# Tuning an antibody Fv against a DUF1697 protein

The target is a DUF1697 domain-containing protein from Zunongwangia, and the sequence used here may be one domain of it. Its binding site is formed mostly by helices, with contributions from strands and loops.

Target sequence: MKTYIAILKGINVGGHKKIMMADLRKMLCEISYIGEVNTYIQSGNIVFKASEENTDVLENLIQQKIADHYGFEVSTIVLSKENLSSIIDSNPYAEEEIKRLHCCFFKTDPILENRQKLETFDASPDAFTVGNSCMYICCATERYSKSNINNSVAEKILKIECTTRNWKTCTKLLEMLENL

The binder is an antibody Fv, made of a heavy-chain and a light-chain variable domain.

Starting design: VH: EVKLHQSGAELVNPGASVKISCKAPGYSSKFIWAEWVKQRPGHGLEWIGEILLRGGRTNYNEKFKDKATFTADTSSNTAYMQLSSLTSDDSAVYYCAKLIFQYWGQGTTVTVSS VL: DIELTQSPSSMYASLGERVTITCKASQDVQEALNWFQQKPGKSPKTLIYHADQLMDGVPSRFSGSGSGQDYSLIISSLEFEDMGIYYCLQGFDFSNTFGGGTKLELK

This is the structural model for those sequences.
Amino acid sequence: MKTYIAILKGINVGGHKKIMMADLRKMLCEISYIGEVNTYIQSGNIVFKASEENTDVLENLIQQKIADHYGFEVSTIVLSKENLSSIIDSNPYAEEEIKRLHCCFFKTDPILENRQKLETFDASPDAFTVGNSCMYICCATERYSKSNINNSVAEKILKIECTTRNWKTCTKLLEMLENL
Amino acid sequence: EVKLHQSGAELVNPGASVKISCKAPGYSSKFIWAEWVKQRPGHGLEWIGEILLRGGRTNYNEKFKDKATFTADTSSNTAYMQLSSLTSDDSAVYYCAKLIFQYWGQGTTVTVSS
Amino acid sequence: DIELTQSPSSMYASLGERVTITCKASQDVQEALNWFQQKPGKSPKTLIYHADQLMDGVPSRFSGSGSGQDYSLIISSLEFEDMGIYYCLQGFDFSNTFGGGTKLELK
């Protein structure tokens, strides 16, 4: 079996899409291709082993299981350990203060026109760089909520679903993956 | 069971520096985050800070930012903590930990002589 | 910084007794809360991670529960080897914080 992360979009926010992490772990273990499920905090960060190697299939299995169990849809991005490690190693802002750093993961590849539009977006004083299947953010302050570049801006320009996590979360997920 | 191996006990003079090592075995896991913890005799546990071995970024408890300096060697899977300008208040057992405090080192006793 | 308040600070209990130790956070820590046992002269040993996940090799009489700001460590039936000091830790924000500890002694 290989190791993966799954990141869930917009659960447990403002009383919406409530999912208990103990229930989530139990429910995902019922999927025959998935085992050894662990979670990190309540925002829907999952580290797991799977025998299925197609991440699109894994995304669909997880999304369907959640929809069947809870009755609402949750956009899910699955990354292999190798993919997450590559994303982390490619962050051009890795030497900046960790509290300023975020990664916006793309669920699908945006069309070139939309990617180019995002690359020219003026987020000053906040900085960002569009990478391979993600966007790295370095906020001007420690307050992501005040950033001119965020998940919603990326989704509007790219016309795809995105999910953003702070850099501490991204690196803790890699740590959990390396120890699974 | 993952066991972290720390360097041995240190007896040092006031004003000196000491460097403590913490090594994770390479057979099962990488050291991604290393945590450092202080415990004075008869006292509780106190977080000193952490280092992300990828890129060497550090996050210090404000109380210790002028006392502790973290470094790491990813090729040897080893984290280091240097304590500077030692006083009697620095006499303590120092622990390292990894994987969100799931695994701990055996501790390193630092005694600052009078 | 997020403050953790453990209760009680110390207690006596008899063998076979059910023991509950609580940890209250000054804000929601989203279940990023661990429990440790420390015996005299030894390093801390992790019992519970992420509020309710039992570490491998930890006896099933230990359990953790809670969410938000309120967490508990439960020993269903106290054994002699359970004496020691118990700590909670939150790792949710960028500053990790230990509770003050709970000393558990046999009556």
């Amino acid at each position: 079996m290989k190791t993966y992360i799954a990141i869930l979009k917009g659960i447990n926010v403002g009383g919406h899409k409530k999912i208990m992490m103990a229930d989530l772990r139990k429910m995902l273990c019922e999927i025959s291709y998935i085992g050894e499920v662990n979670t990190y905090i309540q925002s829907g960060n999952i580290v797991f082993k799977a025998s299925e190697e197609n991440t699109d299939v894994l995304e669909n299995l997880i999304q369907q299981k959640i929809a069947d169990h809870y009755g609402f849809e949750v956009s899910t991005i699955v990354l292999s350990k190798e993919n997450l490690s590559s994303i982390i190693d490619s962050n051009p802002y890795a030497e900046e203060e960790i509290k300023r750093l975020h990664c916006c993961f793309f669920k699908t590849d945006p069309i070139l026109e939309n990617r180019q539009k995002l690359e020219t977006f003026d987020a000053s004083p906040d900085a960002f760089t569009v990478g391979n299947s993600c966007m790295y953010i370095c906020c001007a302050t420690e307050r992501y909520s005040k950033s001119n570049i965020n998940n919603s801006v990326a989704e509007k320009i790219l016309k795809i679903e995105c999910t953003t996590r702070n850099w501490k979360t991204c690196t803790k997920l890699l740590e959990m993956l390396e120890n699974l | 069971e993952v066991k972290l191996h720390q360097s041995g006990a240190e007896l040092v003079n006031p004003g000196a520096s000491v460097k403590i090592s913490c090594k994770a075995p390479g057979y099962s896991s990488k050291f991604i985050w290393a945590e450092w913890v202080k415990q004075r005799p008869g006292h509780g546990l106190e977080w000193i800070g952490e280092i992300l071995l990828r890129g060497g970024r550090t996050n210090y408890n404000e109380k210790f930012k002028d006392k502790a300096t973290f470094t790491a060697d990813t090729s040897s899977n080893t984290a280091y903590m240097q304590l500077s300008s030692l006083t009697s208040d620095d006499s303590a057992v120092y622990y390292c930990a990894k994987l969100i405090f799931q695994y701990w080192g055996q501790g390193t006793t630092v005694t600052v002589s009078s | 910084d997020i403050e953790l308040t453990q209760s009680p600070s110390s207690m006596y209990a008899s063998l076979g007794e059910r023991v509950t130790i609580t940890c209250k956070a000054s804000q929601d820590v989203q279940e990023a809360l661990n429990w440790f046992q420390q015996k005299p002269g030894k390093s801390p040993k992790t019992l519970i991670y992420h509020a309710d996940q039992l570490m491998d090799g930890v006896p099933s009489r230990f359990s953790g529960s809670g969410s938000g700001q309120d967490y508990s460590l439960i020993i269903s039936s106290l054994e002699f080897e359970d004496m020691g000091i118990y700590y909670c830790l939150q790792g949710f924000d960028f500053s990790n914080t230990f509770g003050g500890g709970t000393k558990l002694e046999l009556k």

Numbering runs sequentially along each chain and follows no antibody convention. All structures and outcomes are computed rather than measured, with each mutation's effect inferred from how a structure prediction rates the interface. Every step starts from the best design so far and is compared with it.

## Step 1

Q: What happens on changing heavy-chain Leu99 to Phe and light-chain Glu31 to Ser?

A: The pair is predicted to be strongly deleterious and is dropped. Leu99, in CDR-H3, rests against target Glu175, Met176 and Asn179, while Glu31, in CDR-L1, hydrogen-bonds to target Gln42. The mutant cannot be placed reliably on the target. A ring may be too bulky at position 99, but either mutation could be responsible.

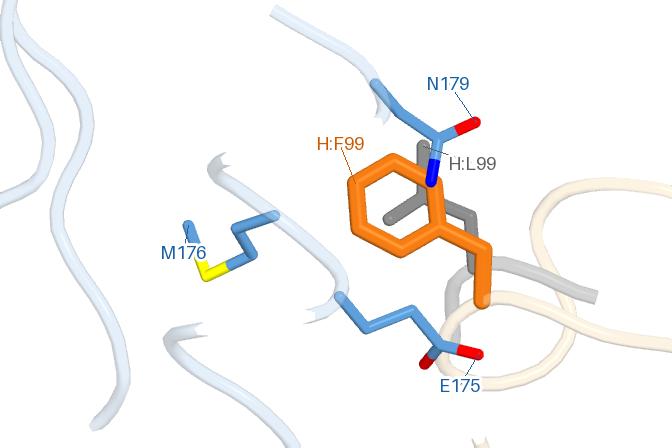
Heavy-chain Leu99 to Phe, with the old side chain in gray, the new one in orange, and target Glu175, Met176 and Asn179 in blue. Only one of the repeated predictions is pictured each time, with dashes for its possible hydrogen bonds; some don't hold up in repeat predictions, and the text doesn't count them.

## Step 2

Q: How does light-chain Phe94 to Val fare?

A: It gives a much poorer predicted binder, so Phe stays. This CDR-L3 residue lies against target Ile98, Lys99 and Lys168, and with Val no dependable arrangement of the complex emerges. Lysine's long hydrocarbon stem offers a packing surface, which the short valine probably cannot cover as the ring does.

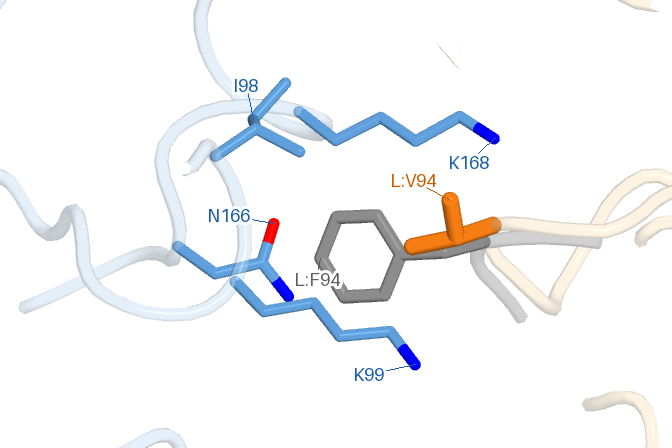
Light-chain Phe94 to Val, with target Ile98, Lys99, Asn166 and Lys168.

## Step 3

Q: What is the effect of heavy-chain Arg54 to Glu?

A: The mutant is predicted to bind more weakly and is set aside. Arg54, in CDR-H2, forms salt bridges with target Asp89 and Glu178, hydrogen-bonds to target Ser85 and leans on target Leu174. Glu makes no lasting contact, most likely because this acidic patch repels another negative charge.

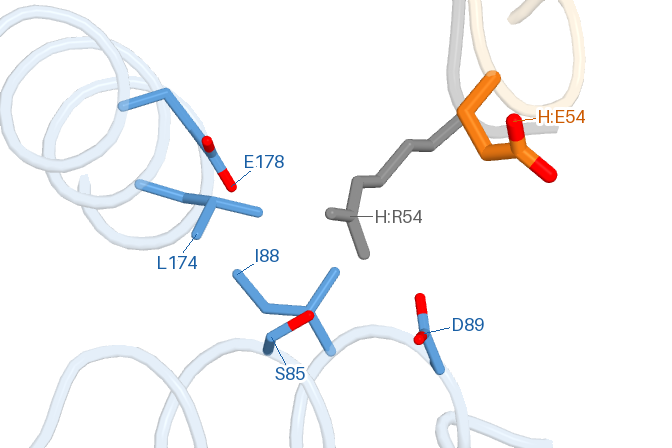
Heavy-chain Arg54 to Glu, with target Ser85, Asp89, Leu174 and Glu178.

## Step 4

Q: What does light-chain Asn96 to Met do?

A: It is predicted to destabilize the complex greatly, and Asn is retained. In CDR-L3, Asn only grazes target Lys168, and Met grazes both that residue and target Lys172. Elsewhere, heavy-chain Arg54 loses target Ser85 and Leu174, and heavy-chain Ile100 loses target Met176, although the light chain gains contacts. The longer, nonpolar side chain may shift how the whole Fv sits.

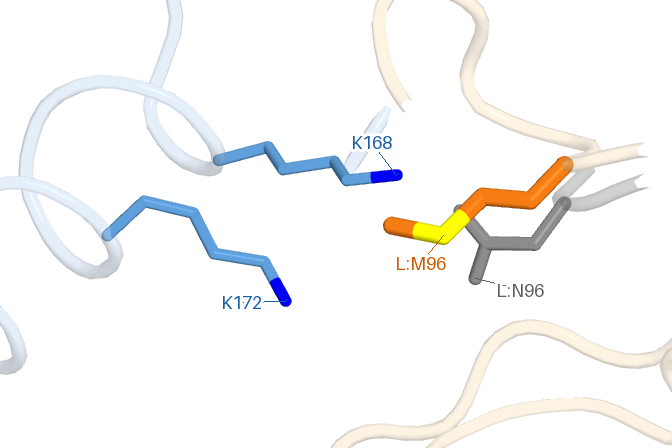
Light-chain Asn96 to Met, with target Lys168 and Lys172.

## Step 5

Q: How does heavy-chain Leu99 to Tyr fare on its own?

A: Binding is predicted to be far weaker, so Leu remains. Its packing against target Glu175, Met176 and Asn179 gives way to a complex too uncertain to interpret. With no second mutation involved, this suggests that the position has little room for a larger side chain.

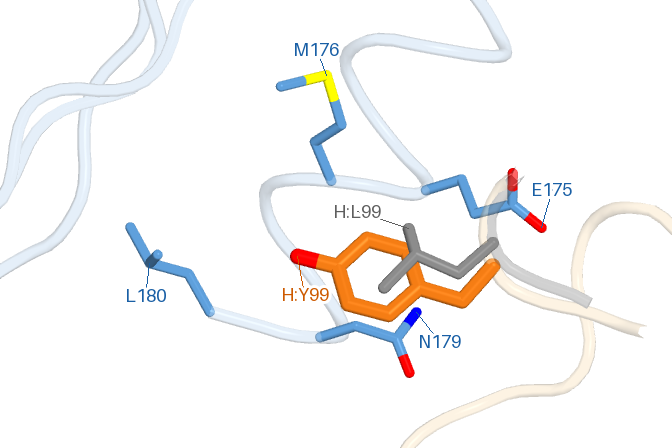
Heavy-chain Leu99 to Tyr, with target Glu175, Met176, Asn179 and Leu180.

## Step 6

Q: What follows from changing heavy-chain Gln102 to Arg?

A: This mutation is predicted to be beneficial and is carried forward. Gln102, in CDR-H3, has no consistent contact with the target, and Arg merely brushes target Met176. Heavy-chain Trp33 loses its backbone hydrogen bond to target Glu175, and light-chain Glu31 its hydrogen bond to target Gln42. These contacts do not explain the gain.

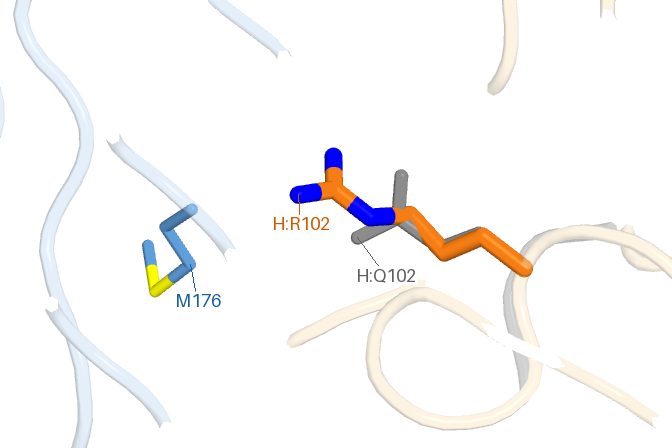
Heavy-chain Gln102 to Arg, with target Met176.

## Step 7

Q: What about heavy-chain Leu99 to Arg together with light-chain Asp52 to Leu?

A: The result is a far poorer predicted binder, and neither mutation is kept. Beforehand, Leu99 sits against the helix bearing target Glu175 and Met176, and Asp52, in CDR-L2, forms a salt bridge with target Arg25. Afterwards there is no trustworthy binding geometry. Arg may fit position 99 badly and Leu cannot make a salt bridge, but their effects cannot be separated.

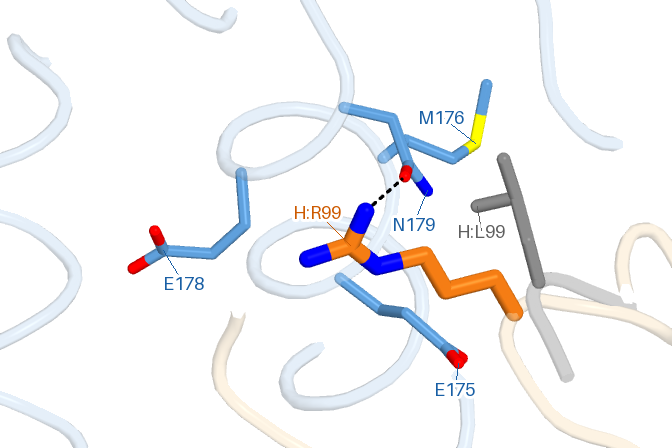
Heavy-chain Leu99 to Arg, with target Glu175, Met176, Glu178 and Asn179.

## Step 8

Q: How does the design respond to heavy-chain Glu35 to Asp plus light-chain Phe92 to Leu?

A: Together they are predicted to destabilize the complex, and both are discarded. Glu35, in CDR-H1, forms a salt bridge with target Lys172, which Asp scarcely reaches here. Phe92, in CDR-L3, lies against target Ile41, which Leu only skims. Heavy-chain Glu50 also loses its salt bridge to target Lys172. Reduced reach is a plausible cause, at either mutated position or both.

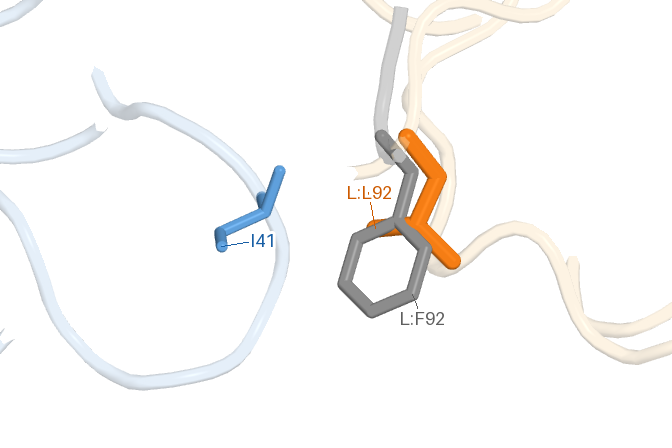
Light-chain Phe92 to Leu, with target Ile41.

## Step 9

Q: What does heavy-chain Ile100 to Phe bring?

A: Predicted binding is weaker, so Ile stays. This CDR-H3 residue nestles among target Tyr40, Lys172 and Met176, whereas Phe makes only glancing contact with target Glu175. Both side chains are hydrophobic, so shape appears to matter here, favoring the branched isoleucine.

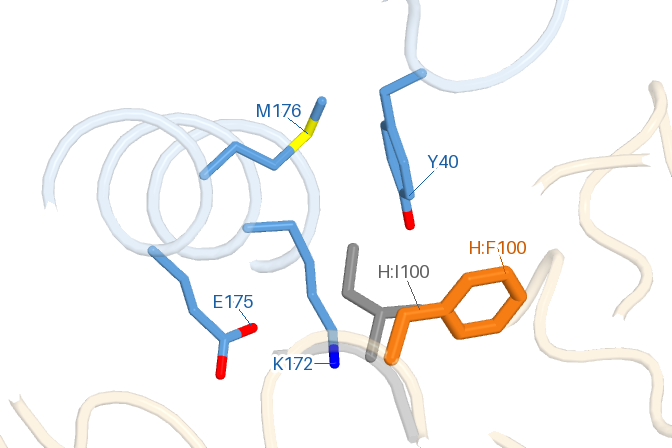
Heavy-chain Ile100 to Phe, with target Tyr40, Lys172, Glu175 and Met176.

## Step 10

Q: What is the effect of light-chain Tyr49 to Asn?

A: It is predicted to be highly deleterious and is not adopted. In the best design so far, this framework tyrosine just brushes target Asn38, and Asn makes no persistent contact. Light-chain Phe92 also loses its packing against target Ile41, while some contacts form elsewhere. The direct contact hardly accounts for so large an effect, and the ring may instead support neighboring binder loops.

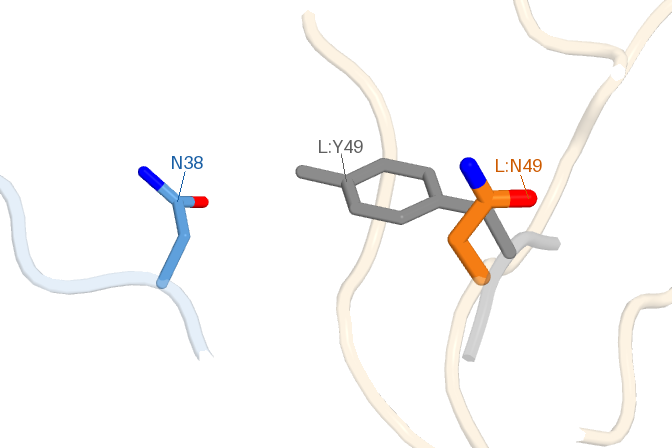
Light-chain Tyr49 to Asn, with target Asn38.

## Step 11

Q: How do heavy-chain Ile100 to Thr and light-chain Tyr49 to Val fare together?

A: They make a poorer predicted binder and are left behind. Ile100's packing against target Tyr40, Lys172 and Met176 shrinks to faint contact between Thr and target Lys172 and Glu175. Val49 loses the light touch on target Asn38, and heavy-chain Glu50 loses its salt bridge to target Lys172. The small, polar threonine may fill the space less well, though neither mutation is isolated.

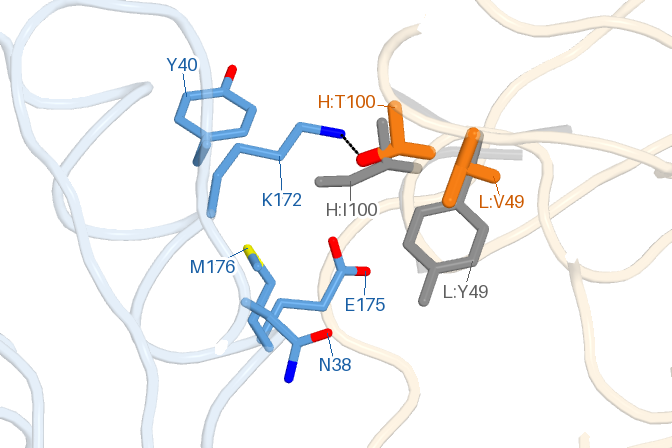
Heavy-chain Ile100 to Thr and light-chain Tyr49 to Val, with target Asn38, Tyr40, Lys172, Glu175 and Met176.

## Step 12

Q: What happens on changing heavy-chain Gly55 to Ser?

A: The mutant is predicted to bind more tightly and becomes the best design so far. Gly55, in CDR-H2, lightly touches target Glu95, and Ser extends that slight contact to target Ala94. Heavy-chain Trp33 gains packing against target Lys168, as does heavy-chain Arg54 against target Ile88. Serine is less flexible than glycine, so it may help by steadying the loop.

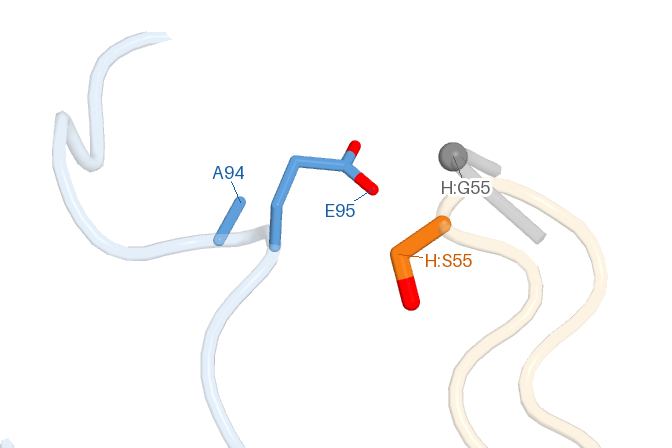
Heavy-chain Gly55 to Ser, with target Ala94 and Glu95.

## Step 13

Q: What about heavy-chain Leu52 to Phe together with heavy-chain Arg57 to Leu?

A: This CDR-H2 pair is predicted to stabilize the complex, and both mutations are kept. Phe52 preserves the contact with target Thr171 and also reaches target Ile88. Leu57 stays against target Ile98 but gives up arginine's packing and salt bridge with target Glu95. Nearby, heavy-chain Arg54 trades target Ile88 for renewed contacts with target Ser85, Leu174 and Glu178. A closer hydrophobic fit may outweigh the lost charge pairing, but neither mutation can take the credit alone.

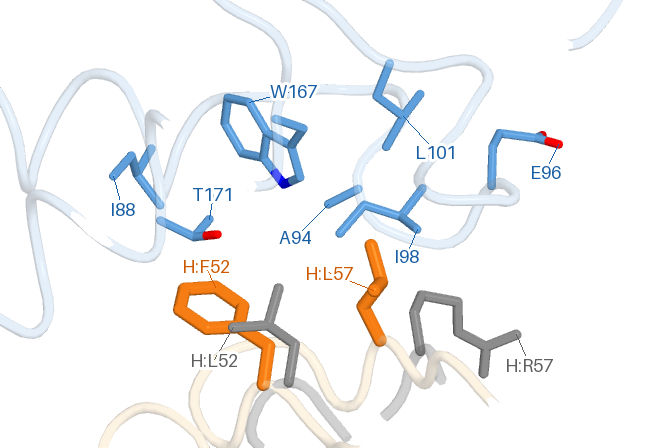
Heavy-chain Leu52 to Phe and Arg57 to Leu, with target residues including Ile88, Ile98 and Thr171.

## Step 14

Q: What does light-chain Ala32 to Gln do?

A: It is predicted to be neutral, and Ala remains. In CDR-L1, Ala only skims target Ile41, while Gln settles against target Tyr40 and Ile41. However, light-chain His50 exchanges its packing against target Ile41 for other contacts, and light-chain Asn96 loses a hydrogen bond to target Lys168. The gains and losses seem to cancel.

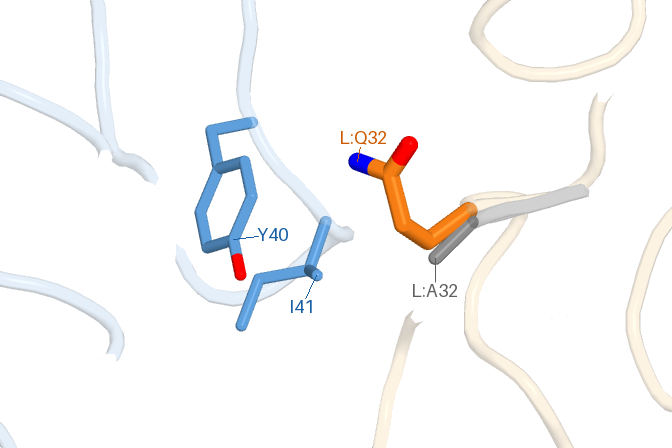
Light-chain Ala32 to Gln, with target Tyr40 and Ile41.

## Step 15

Q: How does heavy-chain Glu35 to Asp fare on its own?

A: Predicted binding is essentially unchanged, so Glu is retained. Either acid forms the salt bridge with target Lys172 in this design. That points toward light-chain Phe92 to Leu, or the combination, as the problem in step 8, although CDR-H2 has changed since then.

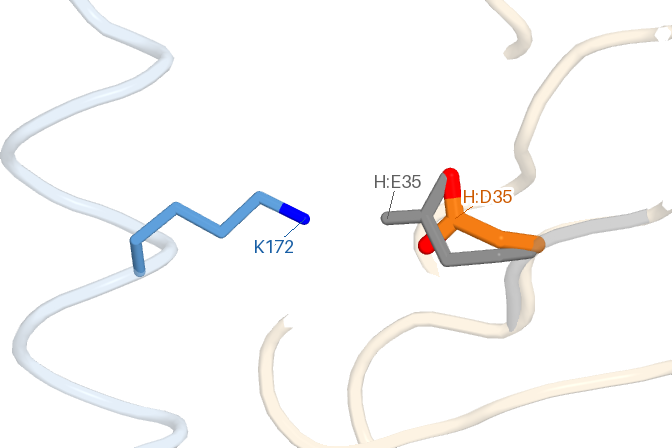
Heavy-chain Glu35 to Asp, with target Lys172.

## Step 16

Q: What follows from heavy-chain Ile32 to Leu plus heavy-chain Glu50 to Tyr?

A: The double mutant is predicted to bind much more weakly and is dropped. Leu32, in CDR-H1, keeps the contacts with target Glu175 and Glu178 and adds target Leu174. Tyr50, in CDR-H2, lies against target Ile98 in place of the salt bridge to target Lys172. Light-chain His50 and Phe92 also lose their packing against target Ile41. Removing the acid is the likelier cause, but it is not tested separately.

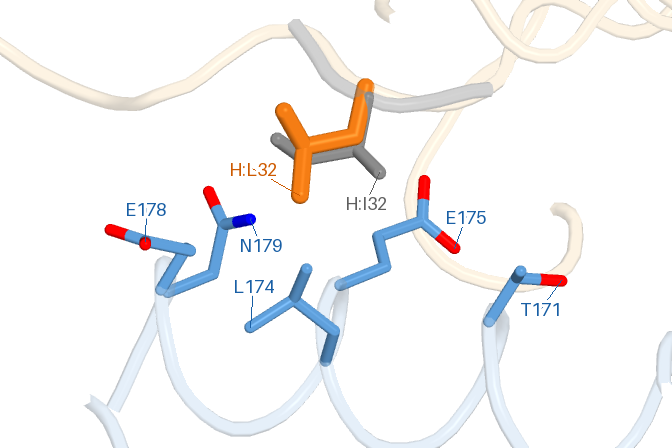
Heavy-chain Ile32 to Leu, with target residues including Leu174, Glu175 and Glu178.

## Step 17

Q: What is the effect of light-chain Gln53 to Asn?

A: The prediction is neutral, and Gln stays. This CDR-L2 residue rests against target Arg25, which the shorter Asn hardly reaches, and light-chain His50 loses its packing against target Thr39. Those contacts appear to contribute little.

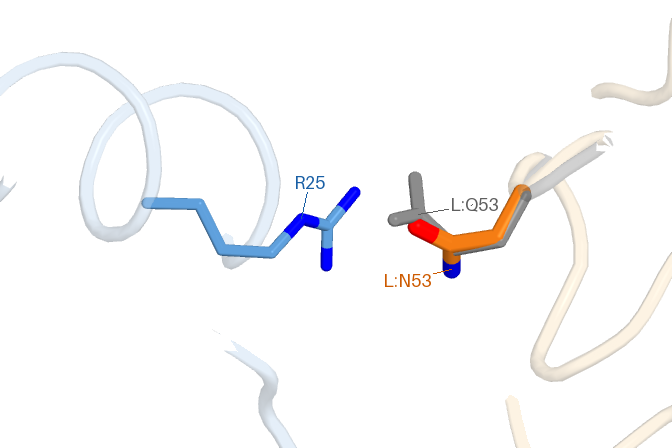
Light-chain Gln53 to Asn, with target Arg25.

## The final design

The best design overall is the one from step 13. It carries the heavy-chain mutations Leu52 to Phe, Gly55 to Ser, Arg57 to Leu and Gln102 to Arg, with the light chain unchanged. It is a far better predicted binder than the start, and its interface is modelled with confidence.

Final design: VH: EVKLHQSGAELVNPGASVKISCKAPGYSSKFIWAEWVKQRPGHGLEWIGEIFLRSGLTNYNEKFKDKATFTADTSSNTAYMQLSSLTSDDSAVYYCAKLIFRYWGQGTTVTVSS VL: DIELTQSPSSMYASLGERVTITCKASQDVQEALNWFQQKPGKSPKTLIYHADQLMDGVPSRFSGSGSGQDYSLIISSLEFEDMGIYYCLQGFDFSNTFGGGTKLELK

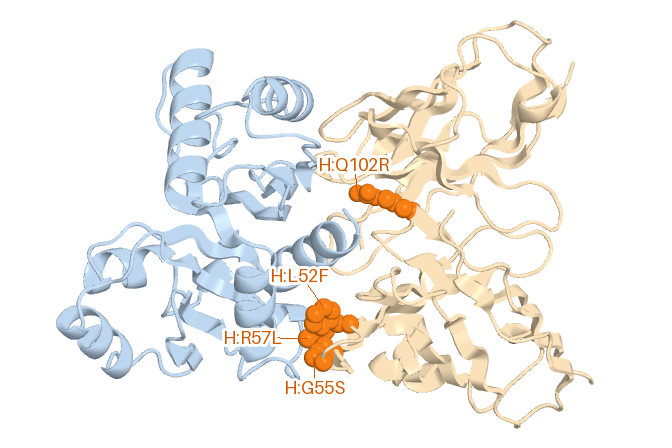
The whole final complex, with the target in pale blue, the binder in pale orange and the side chains that differ from the start as orange spheres.

## What this target wants from a binder

Along the target's C-terminal helix, the predictions favor medium-sized aliphatic side chains at heavy-chain Leu99 and Ile100. Heavy-chain Trp33 also lies against this helix, though it is never varied.

They favor complementary charges as well: heavy-chain Arg54 facing target Asp89 and Glu178, and acids at heavy-chain positions 35 and 50 facing target Lys172. In the final design, position 35 tolerates either Glu or Asp.

Target Ile88 and Ile98 appear to suit hydrophobic partners, supplied by heavy-chain Phe52 and Leu57 as a pair and by the ring of light-chain Phe94. Light-chain Phe92 may serve target Ile41 similarly. Some preferred residues make little direct contact, including heavy-chain Ser55 and Arg102 and light-chain Tyr49, and the small, polar light-chain Asn96 is preferred to Met beside target Lys168.

The predictions argue against aromatic rings at heavy-chain positions 99 and 100, an acid at heavy-chain position 54, and smaller replacements for light-chain Tyr49 and Phe94. With less certainty, they also argue against removing the charge of heavy-chain Glu50.